# Fitting an antibody to a VapC family toxin

How can an antibody cover a patch of nonpolar side chains while also satisfying the glutamates and exposed backbone around it? That is the problem posed by this site on a type II toxin-antitoxin system VapC family toxin from a Candidatus Woesearchaeota archaeon. All structures and outcomes here are computed, with no experiment behind them.

Target: MNEYFFDTFALVEINRGNPSYLKYKTSKFVTTLLNLMEFYNVLLREFDLVRSSSEFDFYLGGCVEITPEVIKEAVEFRIRINRNSKFRISYVDAIGYVISQALGIKFLTGDEAFRNIENVEFVK

Starting antibody Fv: VH: EVQLVQSGAEVKKPGASVKVSCEASGYSLSLYSINWVRQATGQGPEWMGWMVLGLRMTGYAQKFQGRVTLTGDTSISTAYMELSSLRSEDTAVYYCARVNNYDEESPINQMDLWGRGTLVTVSS VL: DIVMTQSPSILSASVGDRVTITCRASQTTSDDLAWYQQKPAEAPKLLIYKVSNLLSGVPSRFSGSGSGTEFTLTISSLQPDDFGIYYCQQRDGFTFNFGQGTKVEIK

Backbone model:
């Protein structure tokens, strides 16, 4: 069974029932509290507090700690990508990507900035 | 030069514990997975567990759960494997190996760098 | 856990022969399958990753193929340096499952 890093895009699309993401709904996963922070912001625009909190809490067990080592590598990666591309990635995306690489799992996203980056499961 | 240097051979009695060290040089230990694999004479390799020190994450093969402990010390760039409650069938060569999750163009996600091995002999 | 079963256990061959080693997984696996070579008194050495990708420095006479539950390692023209033991290894998430090995020896 494959494991994935669920970025914010993936969390949102899985929650919305996007058919392209259906097979990932039962996959083993990791994410971070920063991804869940962004996800919760989206949930609050669509649902009430009770449901938004419940959807947020569902993913807590998959959170990986964000360490100083991850942060340093993520910032370096982000600088390289943003300098060499018309696309700009966020700090949260860079953190998630570095964690996915360190664990040897794929970074699940539909963000165009990642379409041609290695170790990415790109799904729109 | 990138290498993994392991501690020397050990002779132990049944019921004792052994702690094998693995020192990384020429690269940063923190965001690479270090894996432990043992191999008894005339047998195939047997994976024991993984650690990513910079994520503070470990995992163990089910066969070894409860008997193996993986730790590390970033200040001396060293990973450790401790196996407790030794039995004669634990006699094997114990390897540490780096999984290369990360390279410039493509993730390999396989054990591309191995230590030379540490013979552990368990005899009464 | 996924069990990897190799065949044959021992393969006797001459220099110049084409040899094929088969690895069967107990259930359908990802494409995260590797092949290793091990010489006496040495650690295993990675040859092939993701079924068919040769690691840099590995001679082009080595190739890998397969999918699902069946994978092969082929050496197109066996050389003296190729005698040893070969292992397949499947990675499933964080789990590494090695085959029992195939010894390639001089006929």
């Amino acid at each position: 069974m494959n494991e994935y890093f669920f970025d914010t895009f993936a969390l949102v699309e899985i929650n919305r029932g996007n058919p392209s993401y259906l097979k990932y709904k039962t996959s083993k996963f990791v994410t971070t509290l920063l991804n869940l922070m962004e996800f919760y912001n989206v949930l609050l625009r669509e649902f009430d507090l009770v449901r938004s909190s419940s959807e947020f809490d569902f993913y807590l067990g998959g959170c990986v700690e964000i360490t100083p080592e991850v942060i340093k590598e993520a910032v370096e990666f982000r600088i390289r990508i943003n300098r060499n591309s018309k696309f700009r990635i966020s700090y949260v995306d860079a953190i998630g990507y570095v964690i996915s690489q360190a664990l040897g799992i794929k970074f699940l996203t539909g963000d165009e900035a990642f379409r041609n980056i290695e170790n990415v499961e790109f799904v729109k | 030069e990138v290498q993994l240097v392991q501690s020397g051979a050990e002779v132990k009695k049944p019921g004792a514990s052994v702690k094998v060290s693995c020192e990384a040089s020429g690269y940063s230990l923190s965001l690479y997975s270090i894996n432990w694999v043992r191999q008894a004479t005339g047998q195939g390799p047997e994976w024991m567990g993984w650690m990513v020190l910079g994520l503070r994450m470990t995992g163990y093969a089910q066969k070894f759960q409860g008997r193996v402990t993986l730790t590390g010390d970033t200040s001396i760039s060293t990973a450790y494997m401790e196996l407790s409650s030794l039995r004669s069938e634990d006699t094997a060569v114990y390897y540490c190996a780096r999984v290369n999750n990360y390279d410039e163009e493509s993730p390999i996600n396989q054990m591309d760098l191995w230590g030379r091995g540490t013979l552990v002999t368990v005899s009464s | 856990d996924i069990v990897m079963t190799q065949s044959p256990s021992i393969l006797s061959a001459s220099v110049g022969d084409r040899v094929t080693i088969t690895c069967r997984a107990s259930q359908t696996t990802s494409d995260d399958l590797a092949w290793y070579q091990q010489k006496p008194a040495e650690a295993p050495k990675l040859l092939i990753y993701k079924v068919s990708n040769l690691l840099s420095g590995v001679p082009s006479r080595f190739s890998g193929s397969g999918s699902g539950t069946e994978f092969t390692l082929t050496i197109s023209s066996l050389q003296p340096d190729d005698f040893g033991i070969y292992y397949c290894q499947q990675r499933d998430g964080f789990t590494f499952n090695f085959g029992q090995g195939t010894k390639v020896e001089i006929k």

Numbering runs sequentially along each chain. Each mutant is compared with the parent, the best design so far.

## The heavy chain against the target's helices

Heavy-chain Val52 rests against target Ala102, and heavy-chain Arg56 forms a salt bridge with target Glu65. Do aspartate in place of Val52 and histidine in place of Arg56 reduce predicted binding?

Prediction: Yes, greatly, and no reliable pose emerges. Burying a carboxylate and giving up a dependable positive charge could each be costly.

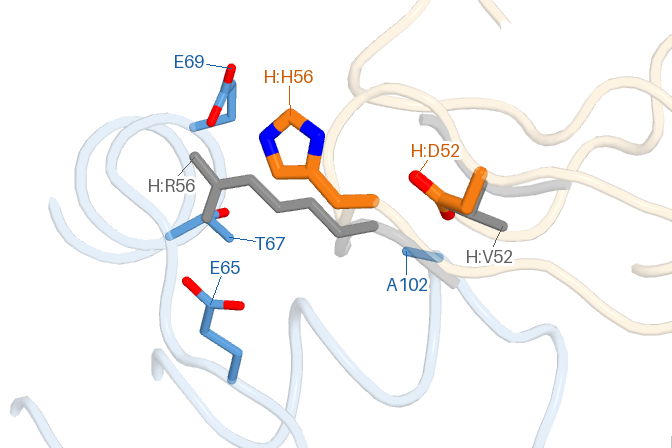
Heavy-chain Asp52 and His56, laid onto the parent's pose near target Glu65 and Ala102, with old side chains gray, new ones orange and target residues blue. Dashes in these pictures mark polar contacts in a single prediction; a bond that most other predictions lack is treated as absent in the text.

Heavy-chain Leu31 lies against target Glu69, Glu73 and Ala102. Would one anticipate weaker binding with valine in place of Leu31?

Prediction: Yes, much weaker, with no convincing placement on the target. Valine is also nonpolar, so leucine's particular reach and shape probably matter.

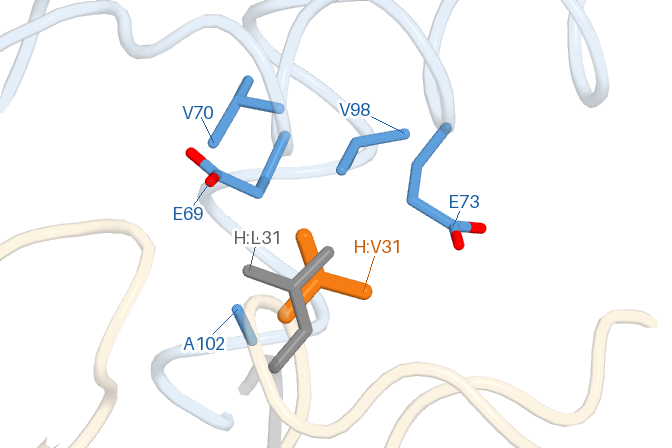
Valine in place of heavy-chain Leu31, near target Glu69, Glu73 and Ala102.

## The third loops and their neighbours

Heavy-chain Tyr102 contacts target Glu73 and Gln101, while light-chain Phe94 meets target Glu3, Leu103 and Ile105. Would glycine in place of Tyr102 and leucine in place of Phe94 be expected to raise or lower binding?

Prediction: Raise it, and this mutant becomes the parent. Leu94 keeps the same partners, while Gly102 only grazes Gln101. Heavy-chain Asn101 moves its hydrogen bond from the backbone of target Ala102 to that of Gln101, and heavy-chain Glu104 gains contact with target Tyr97. The loop may settle better, though neither edit can claim the credit alone.

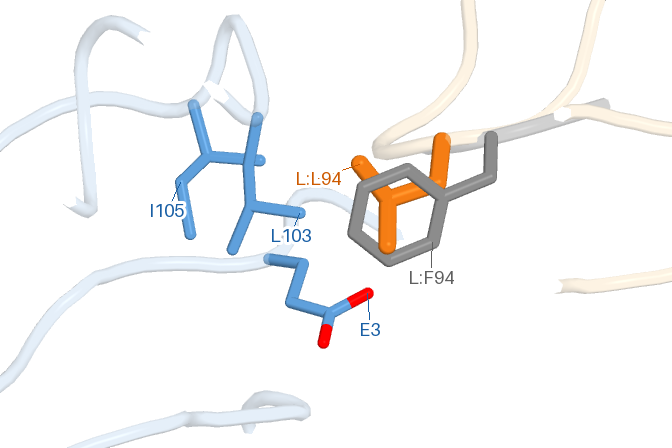
Leucine in place of light-chain Phe94, beside target Glu3, Leu103 and Ile105.

Heavy-chain Glu105 brushes target Glu118, and light-chain Arg91 hydrogen-bonds to the backbone of target Leu103 and Gly104. With aspartate in place of Glu105 and glycine in place of Arg91, how well should the antibody bind?

Prediction: Probably far less well, as the pose becomes uncertain. Losing arginine's backbone bonds is the likelier cause, but the pair cannot prove it.

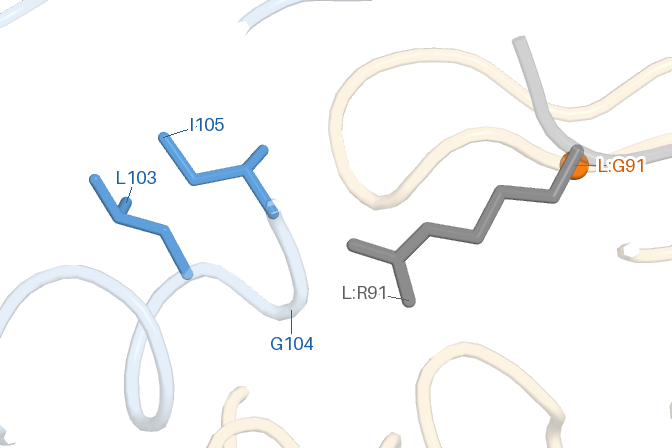
Glycine in place of light-chain Arg91, laid onto the parent's pose near target Leu103 and Gly104.

Heavy-chain Leu31 now touches target Glu69, Val70, Glu73 and Ala102. Heavy-chain Glu104 contacts target Phe77 and Tyr97, pairs with Arg80 and shares a backbone hydrogen bond with Glu118. Would glutamine in place of both Leu31 and Glu104 be a predicted gain or loss?

Prediction: A loss. Gln31 finds no lasting partner, and Gln104 lies against target Glu118 and Asn119, bonding to the latter's backbone. The pose shifts, drawing heavy-chain Leu55 off target Ile99 and Leu103, so lost nonpolar packing may be responsible.

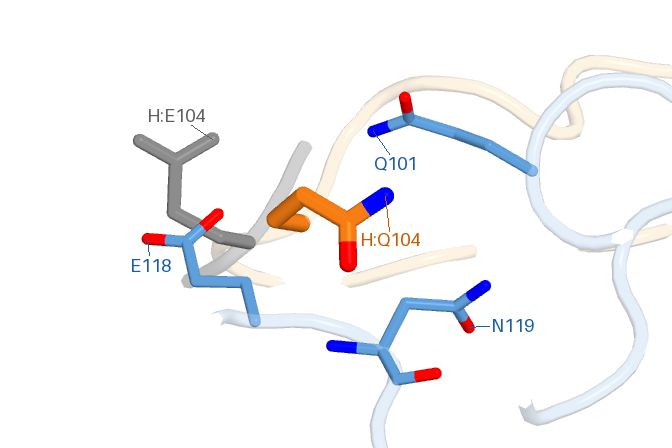
Glutamine in place of heavy-chain Glu104, with the parent laid onto the new pose near target Glu118 and Asn119.

Heavy-chain Met57 covers target Val64 and Leu103, and light-chain Arg91 holds the target's backbone. Do serine in place of Met57 and leucine in place of Arg91 reduce predicted binding?

Prediction: Yes, severely, leaving no credible pose. Serine offers little nonpolar surface and leucine's side chain cannot donate hydrogen bonds, so either could be at fault.

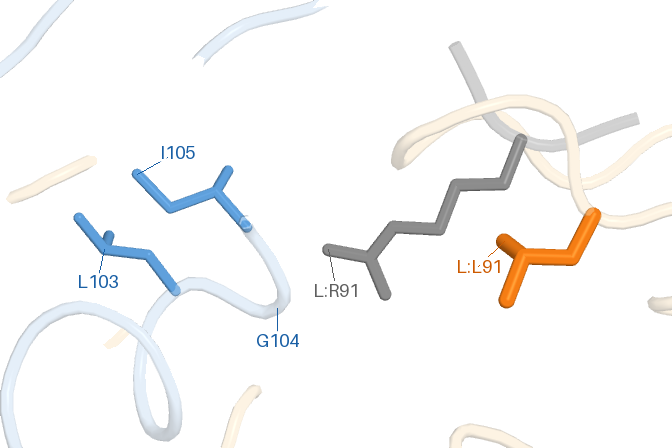
Leucine in place of light-chain Arg91, near target Leu103, Gly104 and Ile105.

## Target Glu65 and the end of the Ala102 helix

Heavy-chain Arg56 still pairs with target Glu65. Would one anticipate weaker binding with lysine in place of Arg56?

Prediction: No, comparable binding, and the parent stays. Lysine keeps the contact and the salt bridge, suggesting that either long, positive side chain serves.

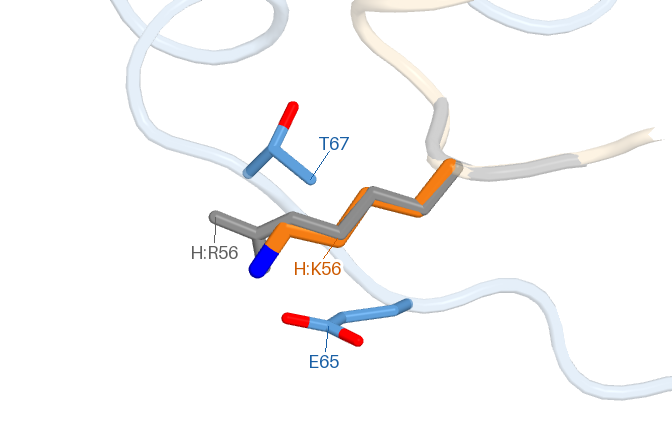
Lysine in place of heavy-chain Arg56, beside target Glu65 and Thr67.

Heavy-chain Ser33 only skims target Ala102. Would threonine in place of Ser33 be expected to raise or lower binding?

Prediction: Lower it. Threonine gains a hydrogen bond to Ala102's backbone, but heavy-chain Arg56 loses its packing against target Glu65, as does heavy-chain Asn109 against target Gly104. The extra methyl may nudge the surfaces out of alignment.

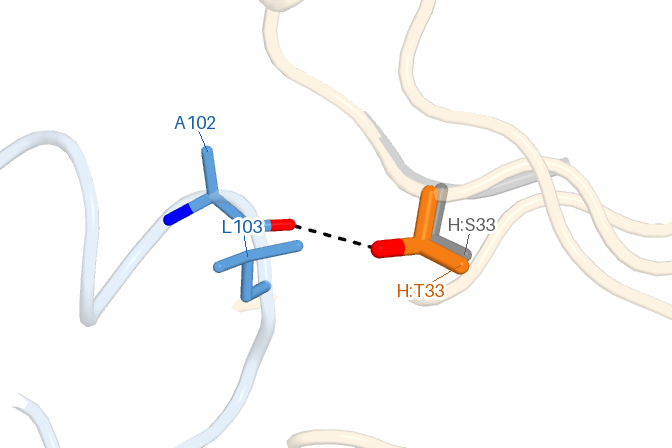
Threonine in place of heavy-chain Ser33, beside target Ala102 and Leu103.

Return to light-chain Arg91, bonded to the backbone of target Leu103 and Gly104. With leucine in place of Arg91 as the only edit, how well should the antibody bind?

Prediction: Probably far less well, again without a trustworthy pose. This edit suffices by itself, leaving the effect of Ser57 unknown. Carbonyls at a helix's end generally welcome positive hydrogen-bond donors, which would explain why neither leucine nor glycine serves.

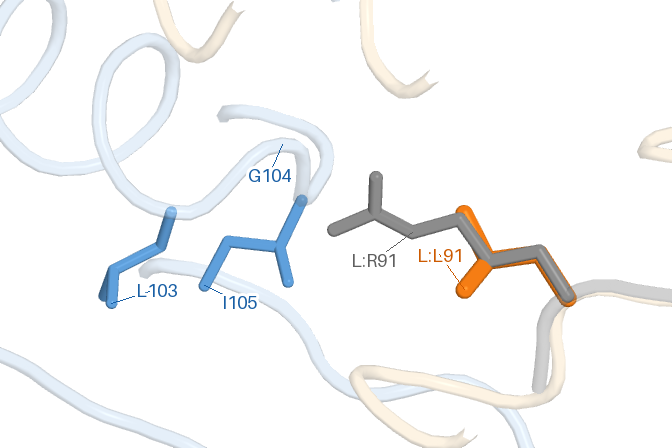
The lone edit of light-chain Arg91 to leucine, laid onto the parent's pose near target Leu103 and Gly104.

## Along the heavy chain's third loop

Heavy-chain Glu104 has its salt bridge to target Arg80 and its contacts with Phe77, Tyr97 and Glu118. Would histidine in place of Glu104 be a predicted gain or loss?

Prediction: A gain, giving a new parent. Histidine merely brushes Arg80, so the contacts do not explain this. Shedding negative charge near an acidic surface might help, although the earlier mutant carrying Gln104 and Gln31 fared worse.

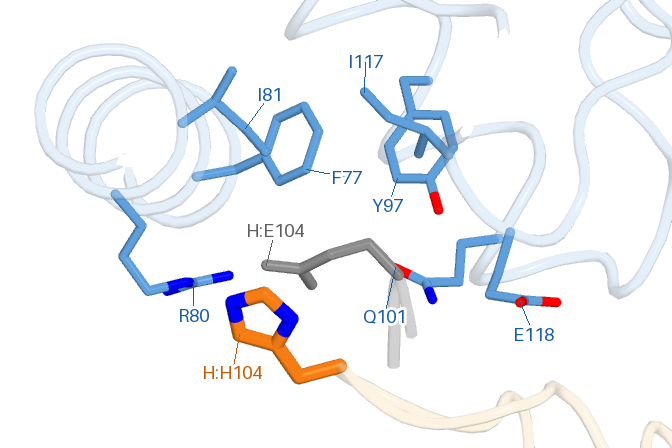
Histidine in place of heavy-chain Glu104, near target Phe77, Arg80, Tyr97 and Glu118.

Heavy-chain Asn100 has no lasting target contact, and heavy-chain Asp103 grazes target Gln101. Does leucine in place of both Asn100 and Asp103 reduce predicted binding?

Prediction: No, it increases it, and both edits pass into the parent. Heavy-chain Leu103 nestles against target Val98 and Gln101, and heavy-chain His104 gains a hydrogen bond to target Glu73. Trading charge for nonpolar packing plausibly helps. Leu100 still has no steady partner but could contribute by shaping the loop.

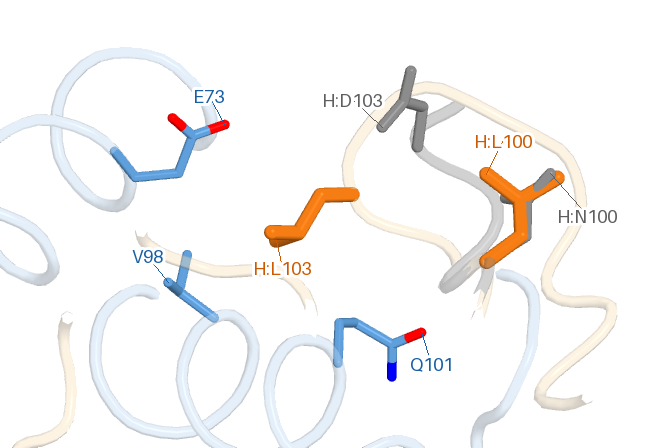
Leucines in place of heavy-chain Asn100 and Asp103, with target Glu73, Val98 and Gln101.

Heavy-chain Pro107 sits against target Glu118 and Asn119. Would one anticipate weaker binding with tyrosine in place of Pro107?

Prediction: Yes, weaker. Tyrosine keeps both partners and hydrogen-bonds to Asn119, while heavy-chain Asn109 gains a bond to the backbone of target Gly104. These additions cannot explain a decline, but proline's stiffening of the loop may be missed.

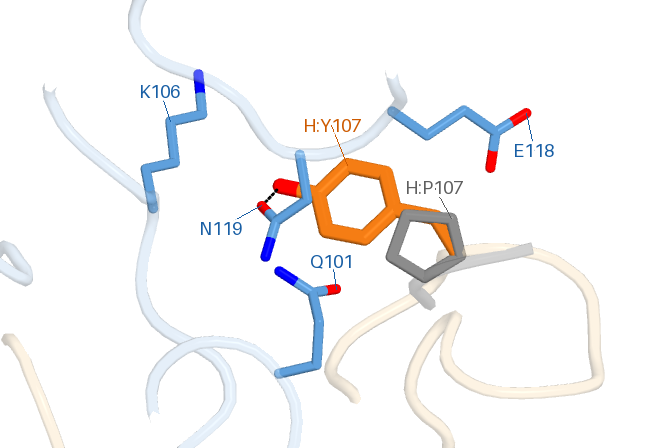
Tyrosine in place of heavy-chain Pro107, beside target Glu118 and Asn119.

## The flanks of the nonpolar patch

Heavy-chain Ser106 lightly touches target Glu118, and light-chain Leu94 meets target Glu3, Leu103 and Ile105. Would threonine in place of Ser106 and proline in place of Leu94 be expected to raise or lower binding?

Prediction: Lower it. Thr106 has no steady contact, and Pro94 just skims Glu3 and Leu103. Light-chain Asp92 also loses packing against target Met1, and heavy-chain Asn109 against target Gly104. Proline may be too short here, though the edits are not separated.

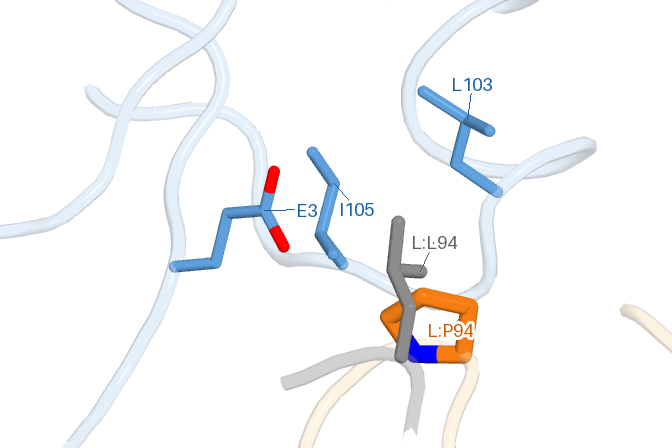
Proline in place of light-chain Leu94, near target Glu3, Leu103 and Ile105.

Heavy-chain Leu31 rests on target Val70, Glu73 and Ala102, and heavy-chain Pro107 on target Glu118 and Asn119. With tryptophan in place of Leu31 and valine in place of Pro107, how well should the antibody bind?

Prediction: Probably far less well. Tryptophan reaches target Glu69 and Val98 too, and valine keeps proline's partners. Heavy-chain Arg56 gains a salt bridge to Glu69 but loses packing against target Glu65. Crowding or a looser loop could outweigh the added contact.

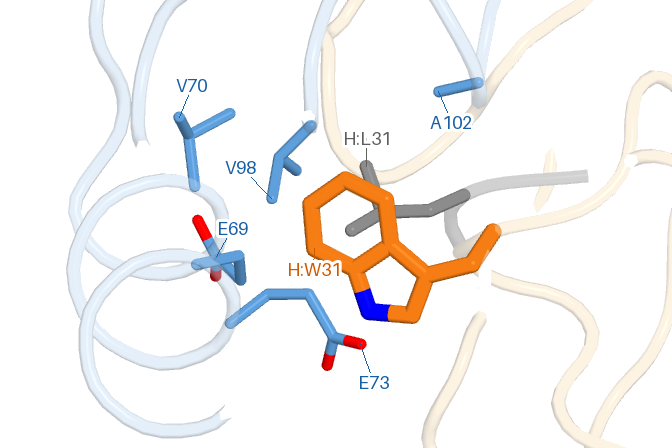
Tryptophan in place of heavy-chain Leu31, among target Glu69, Val70, Glu73, Val98 and Ala102.

Heavy-chain Leu31 still borders target Glu73, and light-chain Leu94 still covers target Leu103 and Ile105. Would glutamate in place of Leu31 and phenylalanine in place of Leu94 be a predicted gain or loss?

Prediction: A large loss, with no dependable pose. The starting antibody accommodates Phe94, so suspicion falls on the new carboxylate beside the target's glutamates.

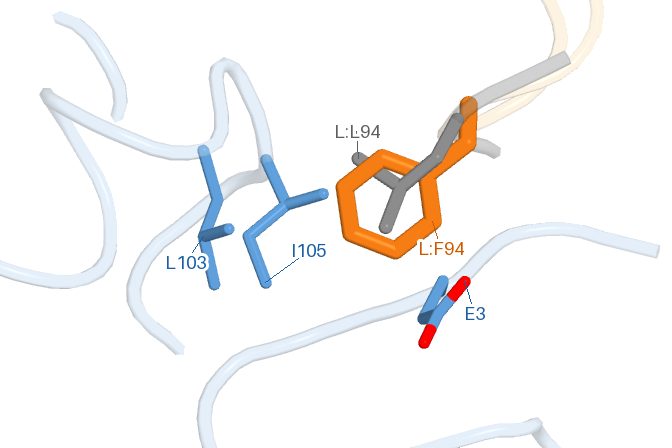
Phenylalanine in place of light-chain Leu94, near target Glu3, Leu103 and Ile105.

## The whole interface

The best design carries heavy-chain Leu100, Gly102, Leu103 and His104 with light-chain Leu94. It is predicted to bind far better than the starting antibody, through a confidently modelled interface.

Final design: VH: EVQLVQSGAEVKKPGASVKVSCEASGYSLSLYSINWVRQATGQGPEWMGWMVLGLRMTGYAQKFQGRVTLTGDTSISTAYMELSSLRSEDTAVYYCARVLNGLHESPINQMDLWGRGTLVTVSS VL: DIVMTQSPSILSASVGDRVTITCRASQTTSDDLAWYQQKPAEAPKLLIYKVSNLLSGVPSRFSGSGSGTEFTLTISSLQPDDFGIYYCQQRDGLTFNFGQGTKVEIK

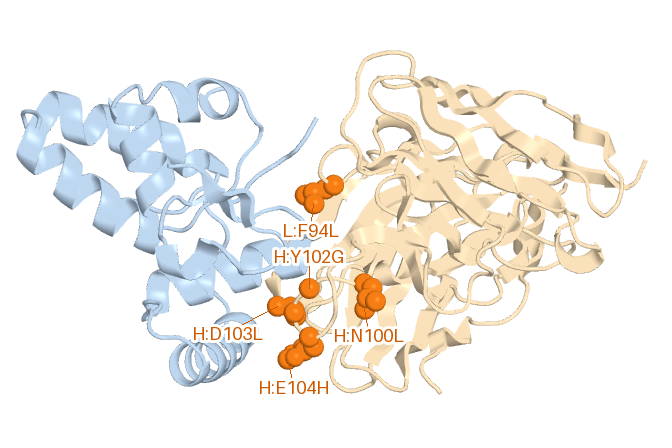
The final complex, with the target pale blue, the antibody pale orange and side chains that differ from the start as orange spheres.

What does this target want? The predictions favor nonpolar cover for its Ala102 and Leu103, supplied by heavy-chain Leu31, Trp50, Val52, Leu55 and Met57 and light-chain Leu94. Of these, Trp50 and Leu55 are never varied, and only Leu31 is edited alone. The predictions also favor light-chain Arg91 against the target's backbone, and arginine or lysine at heavy-chain 56 facing target Glu65. In the heavy chain's third loop, they favor histidine at 104 and, on the evidence of paired edits, glycine at 102 and leucines at 100 and 103.

They weigh against replacing heavy-chain Leu31 or Pro107, enlarging heavy-chain Ser33, removing the hydrogen-bond donors of light-chain Arg91 and, probably, putting acids against the nonpolar patch. An extra hydrogen bond or a broader contact does not by itself improve predicted binding here.